# Editing a minibinder against XerD

An arginine on a helix of the tyrosine recombinase XerD stood out at this binding site, forming a polar spot with a neighboring serine beside a stretch of alanine, leucine and valine. A 66-residue minibinder was modelled with two helices against this surface, the adjoining loops and a further target helix.

Target sequence: MQQQDSALIEQFLDALWIERNLAENTLASYRLDLQALAGWLALNNRSLLQAEALDLQAFLAERVEGGYKATSSARLLSAMRRLFQYLNREKMRADDPTALLASPKLPQRLPKDLSEAQVEALLQAPLRRSTVGAA

Starting binder: PSHRQVYRSMLREFARAYARVMAEGATDADREELANLGVLIPIFLPSFHRKRAAGLVTDADLEAPQ

A model of the two together, with the target as the first chain:
Amino acid sequence: MQQQDSALIEQFLDALWIERNLAENTLASYRLDLQALAGWLALNNRSLLQAEALDLQAFLAERVEGGYKATSSARLLSAMRRLFQYLNREKMRADDPTALLASPKLPQRLPKDLSEAQVEALLQAPLRRSTVGAA
Amino acid sequence: PSHRQVYRSMLREFARAYARVMAEGATDADREELANLGVLIPIFLPSFHRKRAAGLVTDADLEAPQ
């Protein structure tokens, strides 16, 4: 992890702590998640300020393939969204690369419980408004 | 874990998160988790298919939706 990225992460967490009064366990989890992202980016010759949507997708994919729990990766995505929204808000970046990572809209008439097969069918369709592209 | 086991685990976690969102008393955190899982599953599929094309994953490891 580059030293400048370590400083950005701590600056972000300090701002988040002041603004949201979040639990220390939540901030500690975000720190670990963002340090892992920054470390991975550094191995790929990128900083947090240089990260692109494709870098974030690649990191998430490697995380899932490495056997991390889906809920842990979902938390990582939340931390990334908050970080990049902060960097954009503070004008440290002109864009937010997580804005391209959109979930599909769910139809209103779905049953209360979904089977694995139903989830699979639901998520196979190309996203109507996704900027990530078809999967 | 195998790629098939990872994929099925993600489908199960989405189904669990969905049930929480549809239940009474669902929170914004529940909705955020579901939305994020909806992002992760489509991201996984292209990586999995790329490995299959390279011969690193067998067809038995992929349960094609349809």

The structures and binding effects described here, however plausible, were computed and not measured.

The arginine, target R81, was hydrogen bonded to N36 on the binder's second helix. Each variant put one edit into the running best, initially the starting binder, and was compared with it.

## E33→R

E33→R in the binder left predicted binding as it was. This second-helix glutamate had only grazed target T71 and A74, and arginine grazed T71 alone, while binder L62 gained contact with target A53. The position seemed too peripheral for a charge reversal to matter, and the edit was dropped.

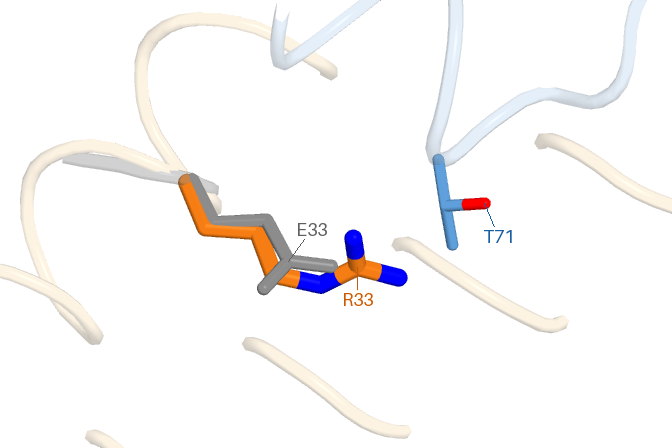
E33→R beside target T71, with the old side chain gray, the new one orange and the target residue blue. Each close-up shows one of several predicted models, with close polar atoms joined by dashes; the text follows the consensus of the predictions, so the two can differ.

## Q66→T

Given Q66→T, the variant was expected to equal the running best in binding. The binder's last residue gave up a faint contact with target Q124, and binder I43 came away from target A61. Neither loss registered, and Q66 stayed.

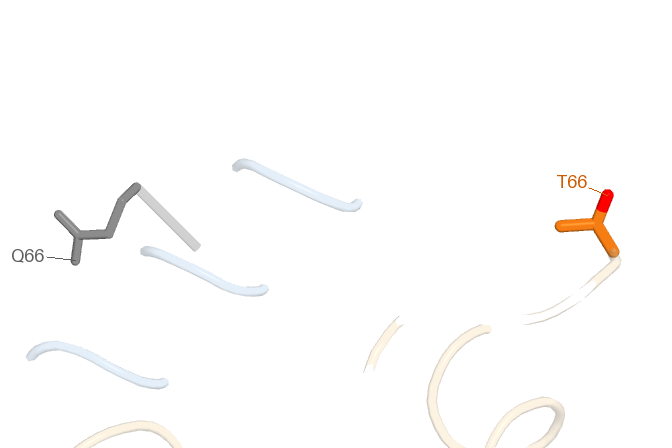
Q66→T, with the old binder laid onto the new pose and no target residue near enough to draw.

## P65→H

With P65→H, the binder's modelled hold was neither tighter nor looser. Neither side chain at this tail position made lasting contact with the target, so histidine presumably had no partner to exploit. The edit was not kept.

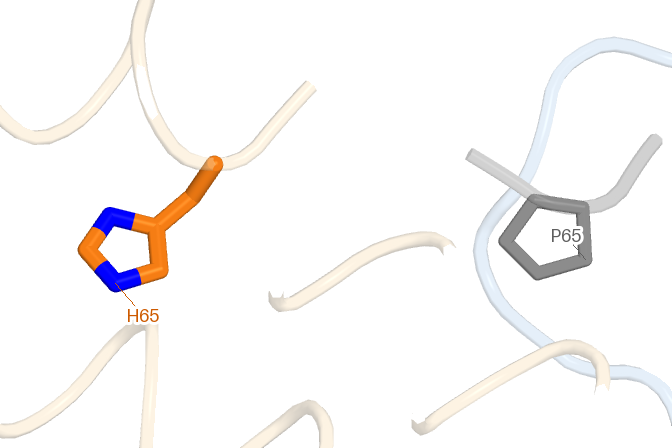
P65→H, with the old binder overlaid on the new pose and no target residue in drawing range.

## L34→V

When L34→V went into the binder, predicted affinity held. Leucine and the shorter valine both just brushed target L106 from the second helix. The pose shifted without benefit, and L34 remained.

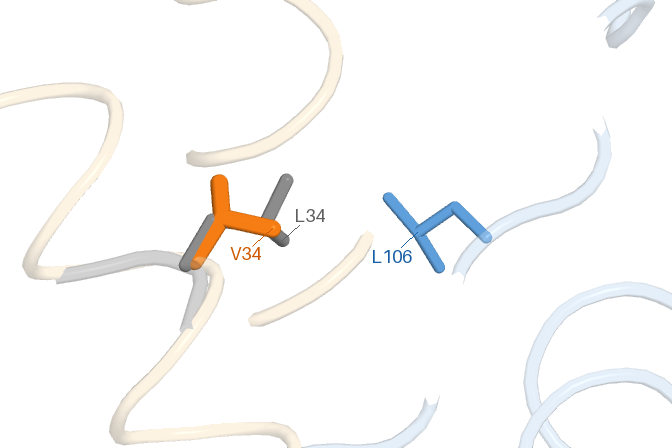
L34→V beside target L106.

## M22→E

Against the running best, the M22→E variant's computed binding was judged equivalent. Like methionine, this first-helix glutamate only skimmed target K112, forming no salt bridge despite their opposite charges. Nearby contacts were traded: binder M10, for instance, moved from target V64 to A70, and binder Y18 lost its hydrogen bond. The edit was set aside.

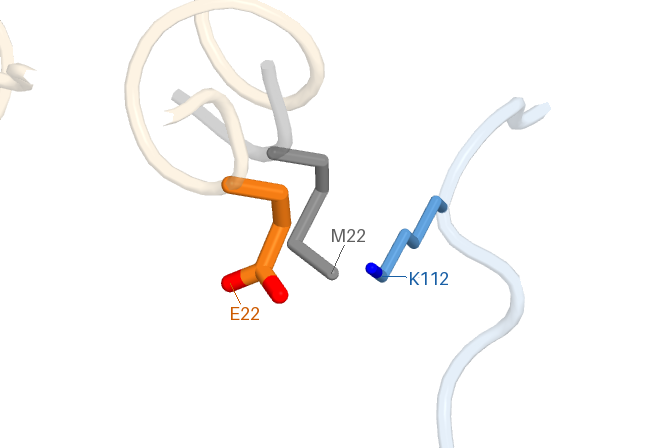
M22→E beside target K112.

## N36→M

The predicted verdict on N36→M was an equivalent binder. Asparagine had rested against target A74 and L77 while hydrogen bonding to S78, R81 and the A74 backbone. Methionine lost the bonds but lay against all these residues, so its flexible chain may have compensated through packing. N36 was retained.

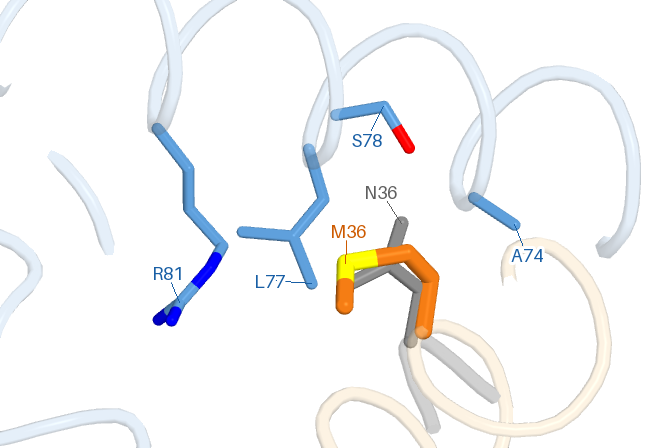
N36→M among target A74, L77, S78 and R81.

## Y18→L

Y18→L in the binder left modelled binding unchanged. From the first helix, tyrosine had spread across target loop residues L106, L110, P111, K112 and L114, hydrogen bonding to the P111 backbone. Leucine kept only L110 and L114, which suggested that this nonpolar contact could suffice. The edit was not carried forward.

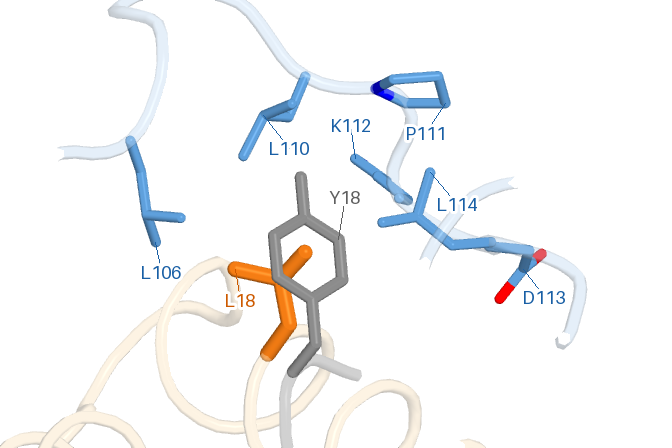
Y18→L against target L106, L110, P111, K112, D113 and L114.

## V39→T

Given V39→T, the variant was expected to surpass the running best in binding. This second-helix valine had sat against target L77, L101, A102 and S103. Threonine, similar in shape but bearing a hydroxyl, still met L77 and L101 and added hydrogen bonds to S103 and the A102 backbone. Pairing with the loop's polar groups probably explained the gain, and the edit was carried forward.

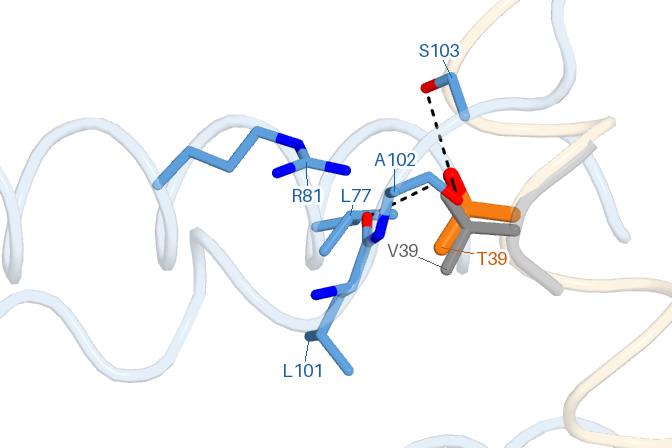
V39→T among target L77, R81, L101, A102 and S103.

## P42→L

With P42→L, the binder's predicted hold became tighter. Proline had made no stable target contact, whereas leucine reached target A102, S103, P104 and L123, although binder T39 let go of target L101. Either the new packing or the removal of a proline from the second helix could have helped. L42 joined T39 in the running best.

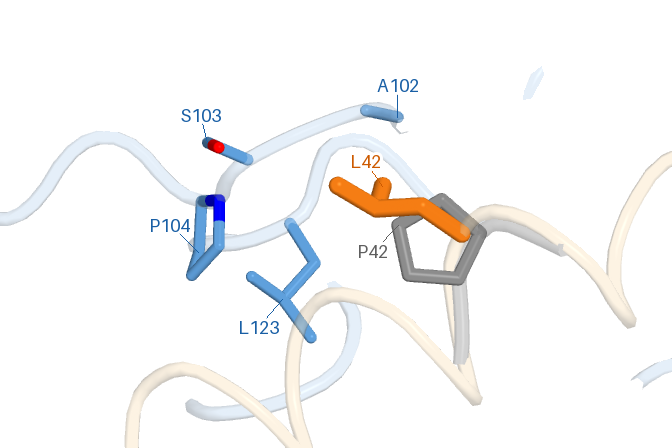
P42→L among target A102, S103, P104 and L123.

## A15→V

When A15→V went into the binder, computed affinity held steady. This first-helix alanine had lightly touched target L114 and V119. Valine leaned on target E116, but binder Y18 and M22 lost their packing against target K112, perhaps cancelling any gain. A15 stayed.

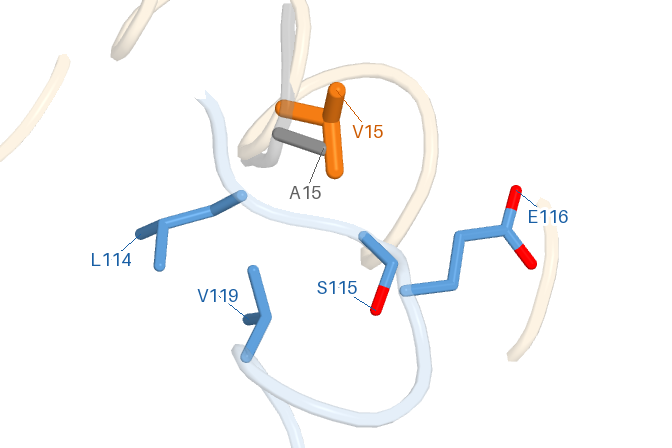
A15→V near target L114, S115, E116 and V119.

## N36→I

Against the running best, the N36→I variant's predicted binding was judged far worse. Isoleucine touched target A74, L77 and S78 but made none of asparagine's hydrogen bonds, and binder E32, L37 and L40 also lost contacts. Since methionine had been tolerated earlier without those bonds, isoleucine's branching near the backbone was a likely part of the problem. The edit was discarded.

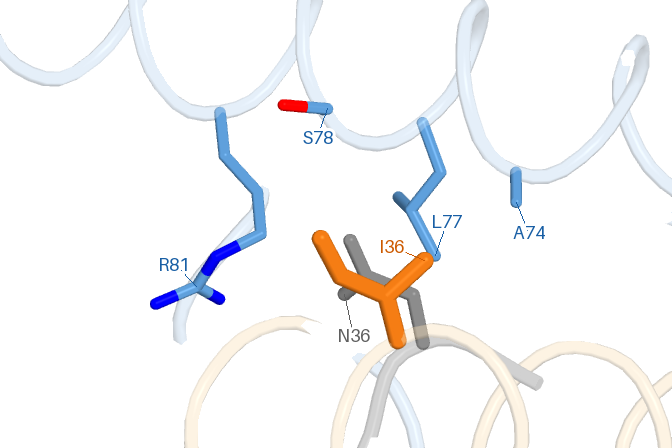
N36→I among target A74, L77, S78 and R81.

## L42→E

The computed verdict on L42→E was an equivalent binder. Of leucine's target partners, glutamate kept only P104, while binder T39 gained a hydrogen bond to target R81. This hinted that the earlier gain here owed more to removing proline than to leucine's packing. L42 remained.

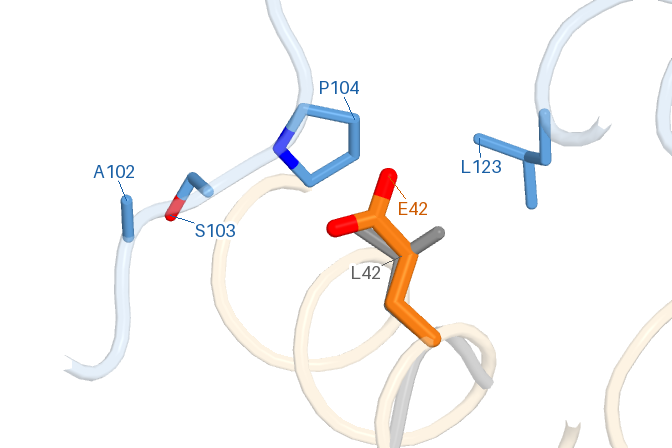
L42→E near target A102, S103, P104 and L123.

## L40→E

L40→E in the binder greatly weakened predicted binding. This second-helix leucine had nestled against target L60, S73 and A74. Glutamate lost L60 and lay against A70, S73 and A74, hydrogen bonding to the A74 backbone. That was probably poor repayment for burying a charge on a mostly nonpolar surface, and the edit was rejected.

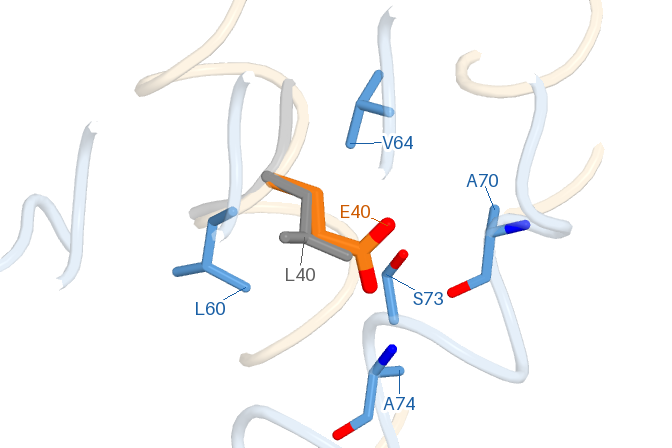
L40→E among target L60, V64, A70, S73 and A74.

## L42→Y

Given L42→Y, the variant was expected to match the running best in binding. Tyrosine covered target A102, S103, P104 and L123 as leucine had, and binder T39 regained its hydrogen bond to S103. The position again appeared to accept very different replacements for proline, and leucine was kept.

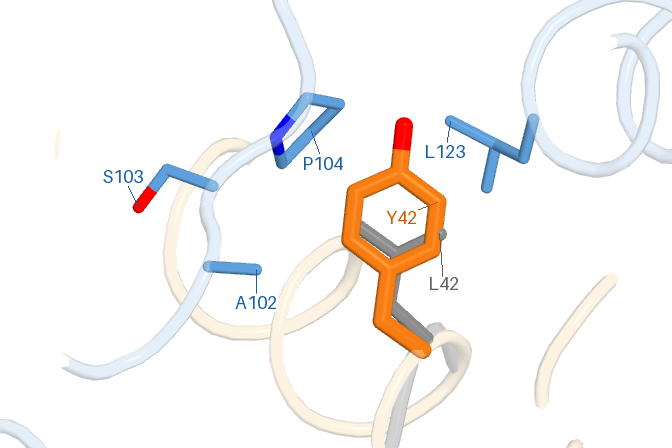
L42→Y among target A102, S103, P104 and L123.

## Y18→V

With Y18→V, the binder's modelled hold became looser. Valine kept target L110 and L114 but lost P111, K112 and D113, and binder S47 and K51 parted from target E65. Leucine had kept the same partners without penalty in an earlier background, so the local contacts did not explain the difference, though valine may have filled the space less well. Y18 stayed.

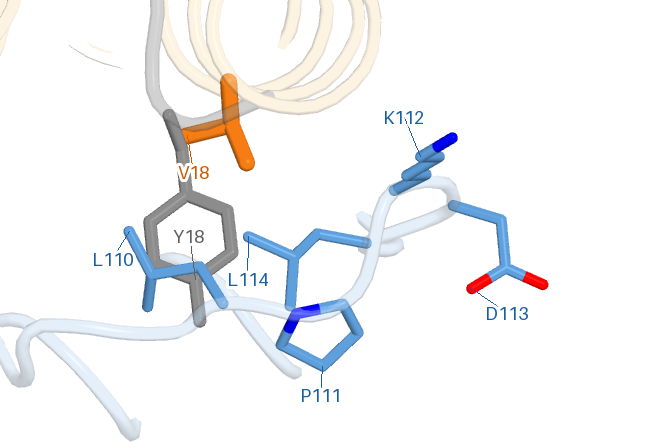
Y18→V against target L110, P111, K112, D113 and L114.

## N36→D

When N36→D went into the binder, predicted affinity fell. Aspartate still met target A74 and L77 and formed a salt bridge with R81, but lost the hydrogen bonds to S78 and the A74 backbone. Binder K51 also lost its bridge to target E65. A partly buried charge with no hydrogen to donate plausibly cost more than the new pairing returned, and the edit was dropped.

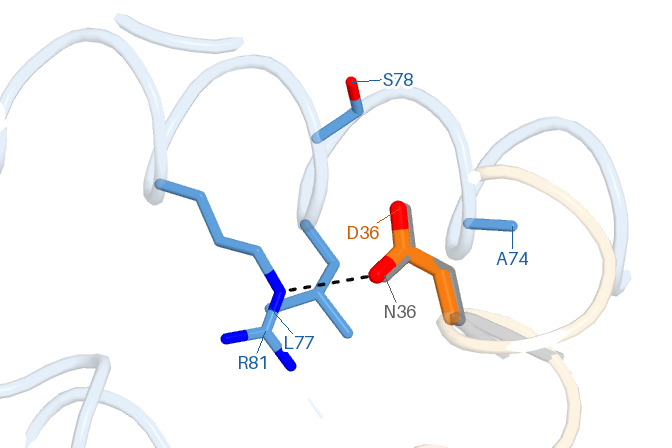
N36→D among target A74, L77, S78 and R81.

## I43→A

Against the running best, the I43→A variant's computed binding was judged worse. From the second helix, isoleucine had covered target Q57, L60 and A61, which alanine's methyl group could hardly reach. Lost nonpolar packing was the simplest explanation, and I43 was retained.

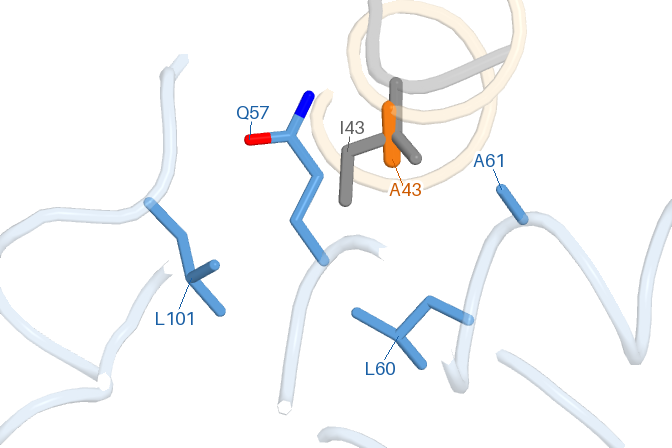
I43→A near target Q57, L60, A61 and L101.

## P46→A

The predicted verdict on P46→A was a greatly improved binder. Neither residue made persistent contact with the target, so direct contacts could not explain it. Elsewhere, binder L40 gained target L77 and binder V6 lost target V64. Proline lacks the backbone hydrogen that helices use for bonding, so alanine may have let the second helix form and seat better. The edit was carried forward.

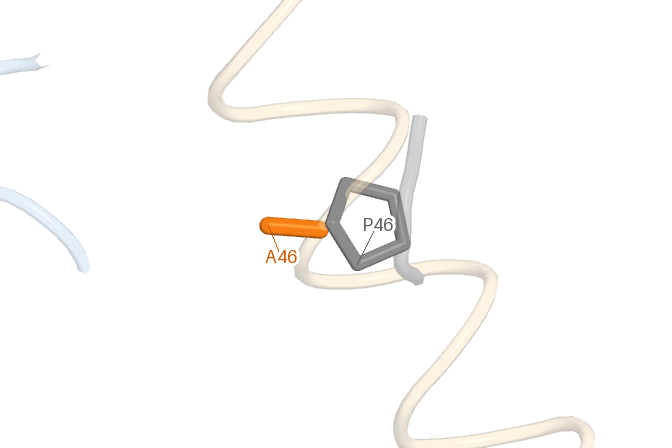
P46→A, with no target residue close enough to draw.

## L40→W

L40→W in the binder sharply weakened modelled binding. Leucine by then touched target L60, V64, S73, A74 and L77. Tryptophan reached L76 and hydrogen bonded to the S73 backbone, but lost A74 and L77. Its large ring was probably a poor fit for the space, and L40 stayed.

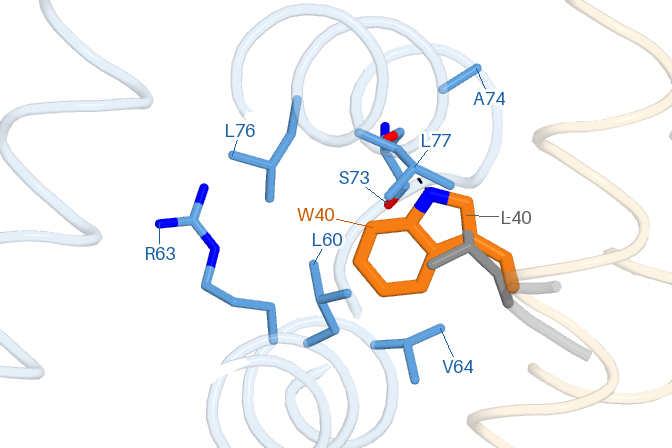
L40→W among target L60, R63, V64, S73, A74, L76 and L77.

## What the predictions favor against XerD

The overall best design carried V39→T, P42→L and P46→A. It was predicted to bind far better than the start, with a confidently modelled interface.

Final binder: PSHRQVYRSMLREFARAYARVMAEGATDADREELANLGTLILIFLASFHRKRAAGLVTDADLEAPQ

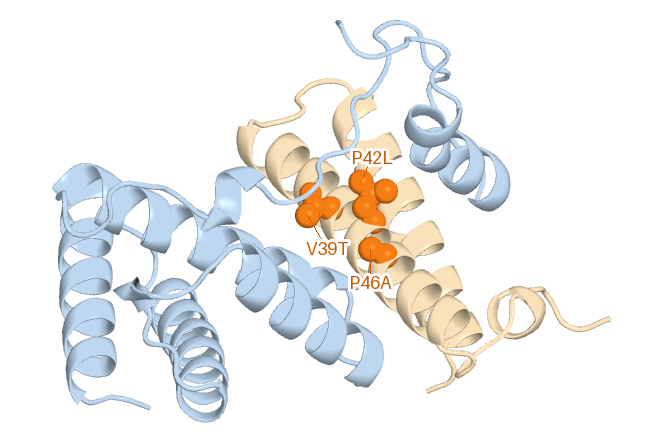
The final complex, with the target pale blue, the binder pale orange and the side chains changed from the start as orange spheres.

The predictions favor a second helix free of proline at binder positions 42 and 46. Alanine served at 46, while leucine, glutamate and tyrosine did about equally well at 42. Toward the target surface around L60, they favor medium-sized nonpolar side chains, leucine at binder position 40 and isoleucine at 43.

For the polar parts of the site, they favor threonine at binder position 39, beside the target's A102 backbone, and a neutral residue unbranched near the backbone at 36, either asparagine or methionine, facing target S78 and R81. On the first helix, position 18 suited tyrosine or leucine against target L110 and L114. Binder Y7, L11 and R12 also engaged the target around E116 and E120, but were never edited.

The edits tried at binder positions 15, 22, 33, 34, 65 and 66 made little predicted difference. The predictions argue against valine at 18, aspartate at 36 and alanine at 43, and most strongly against isoleucine at 36 and an acidic or very bulky side chain at 40.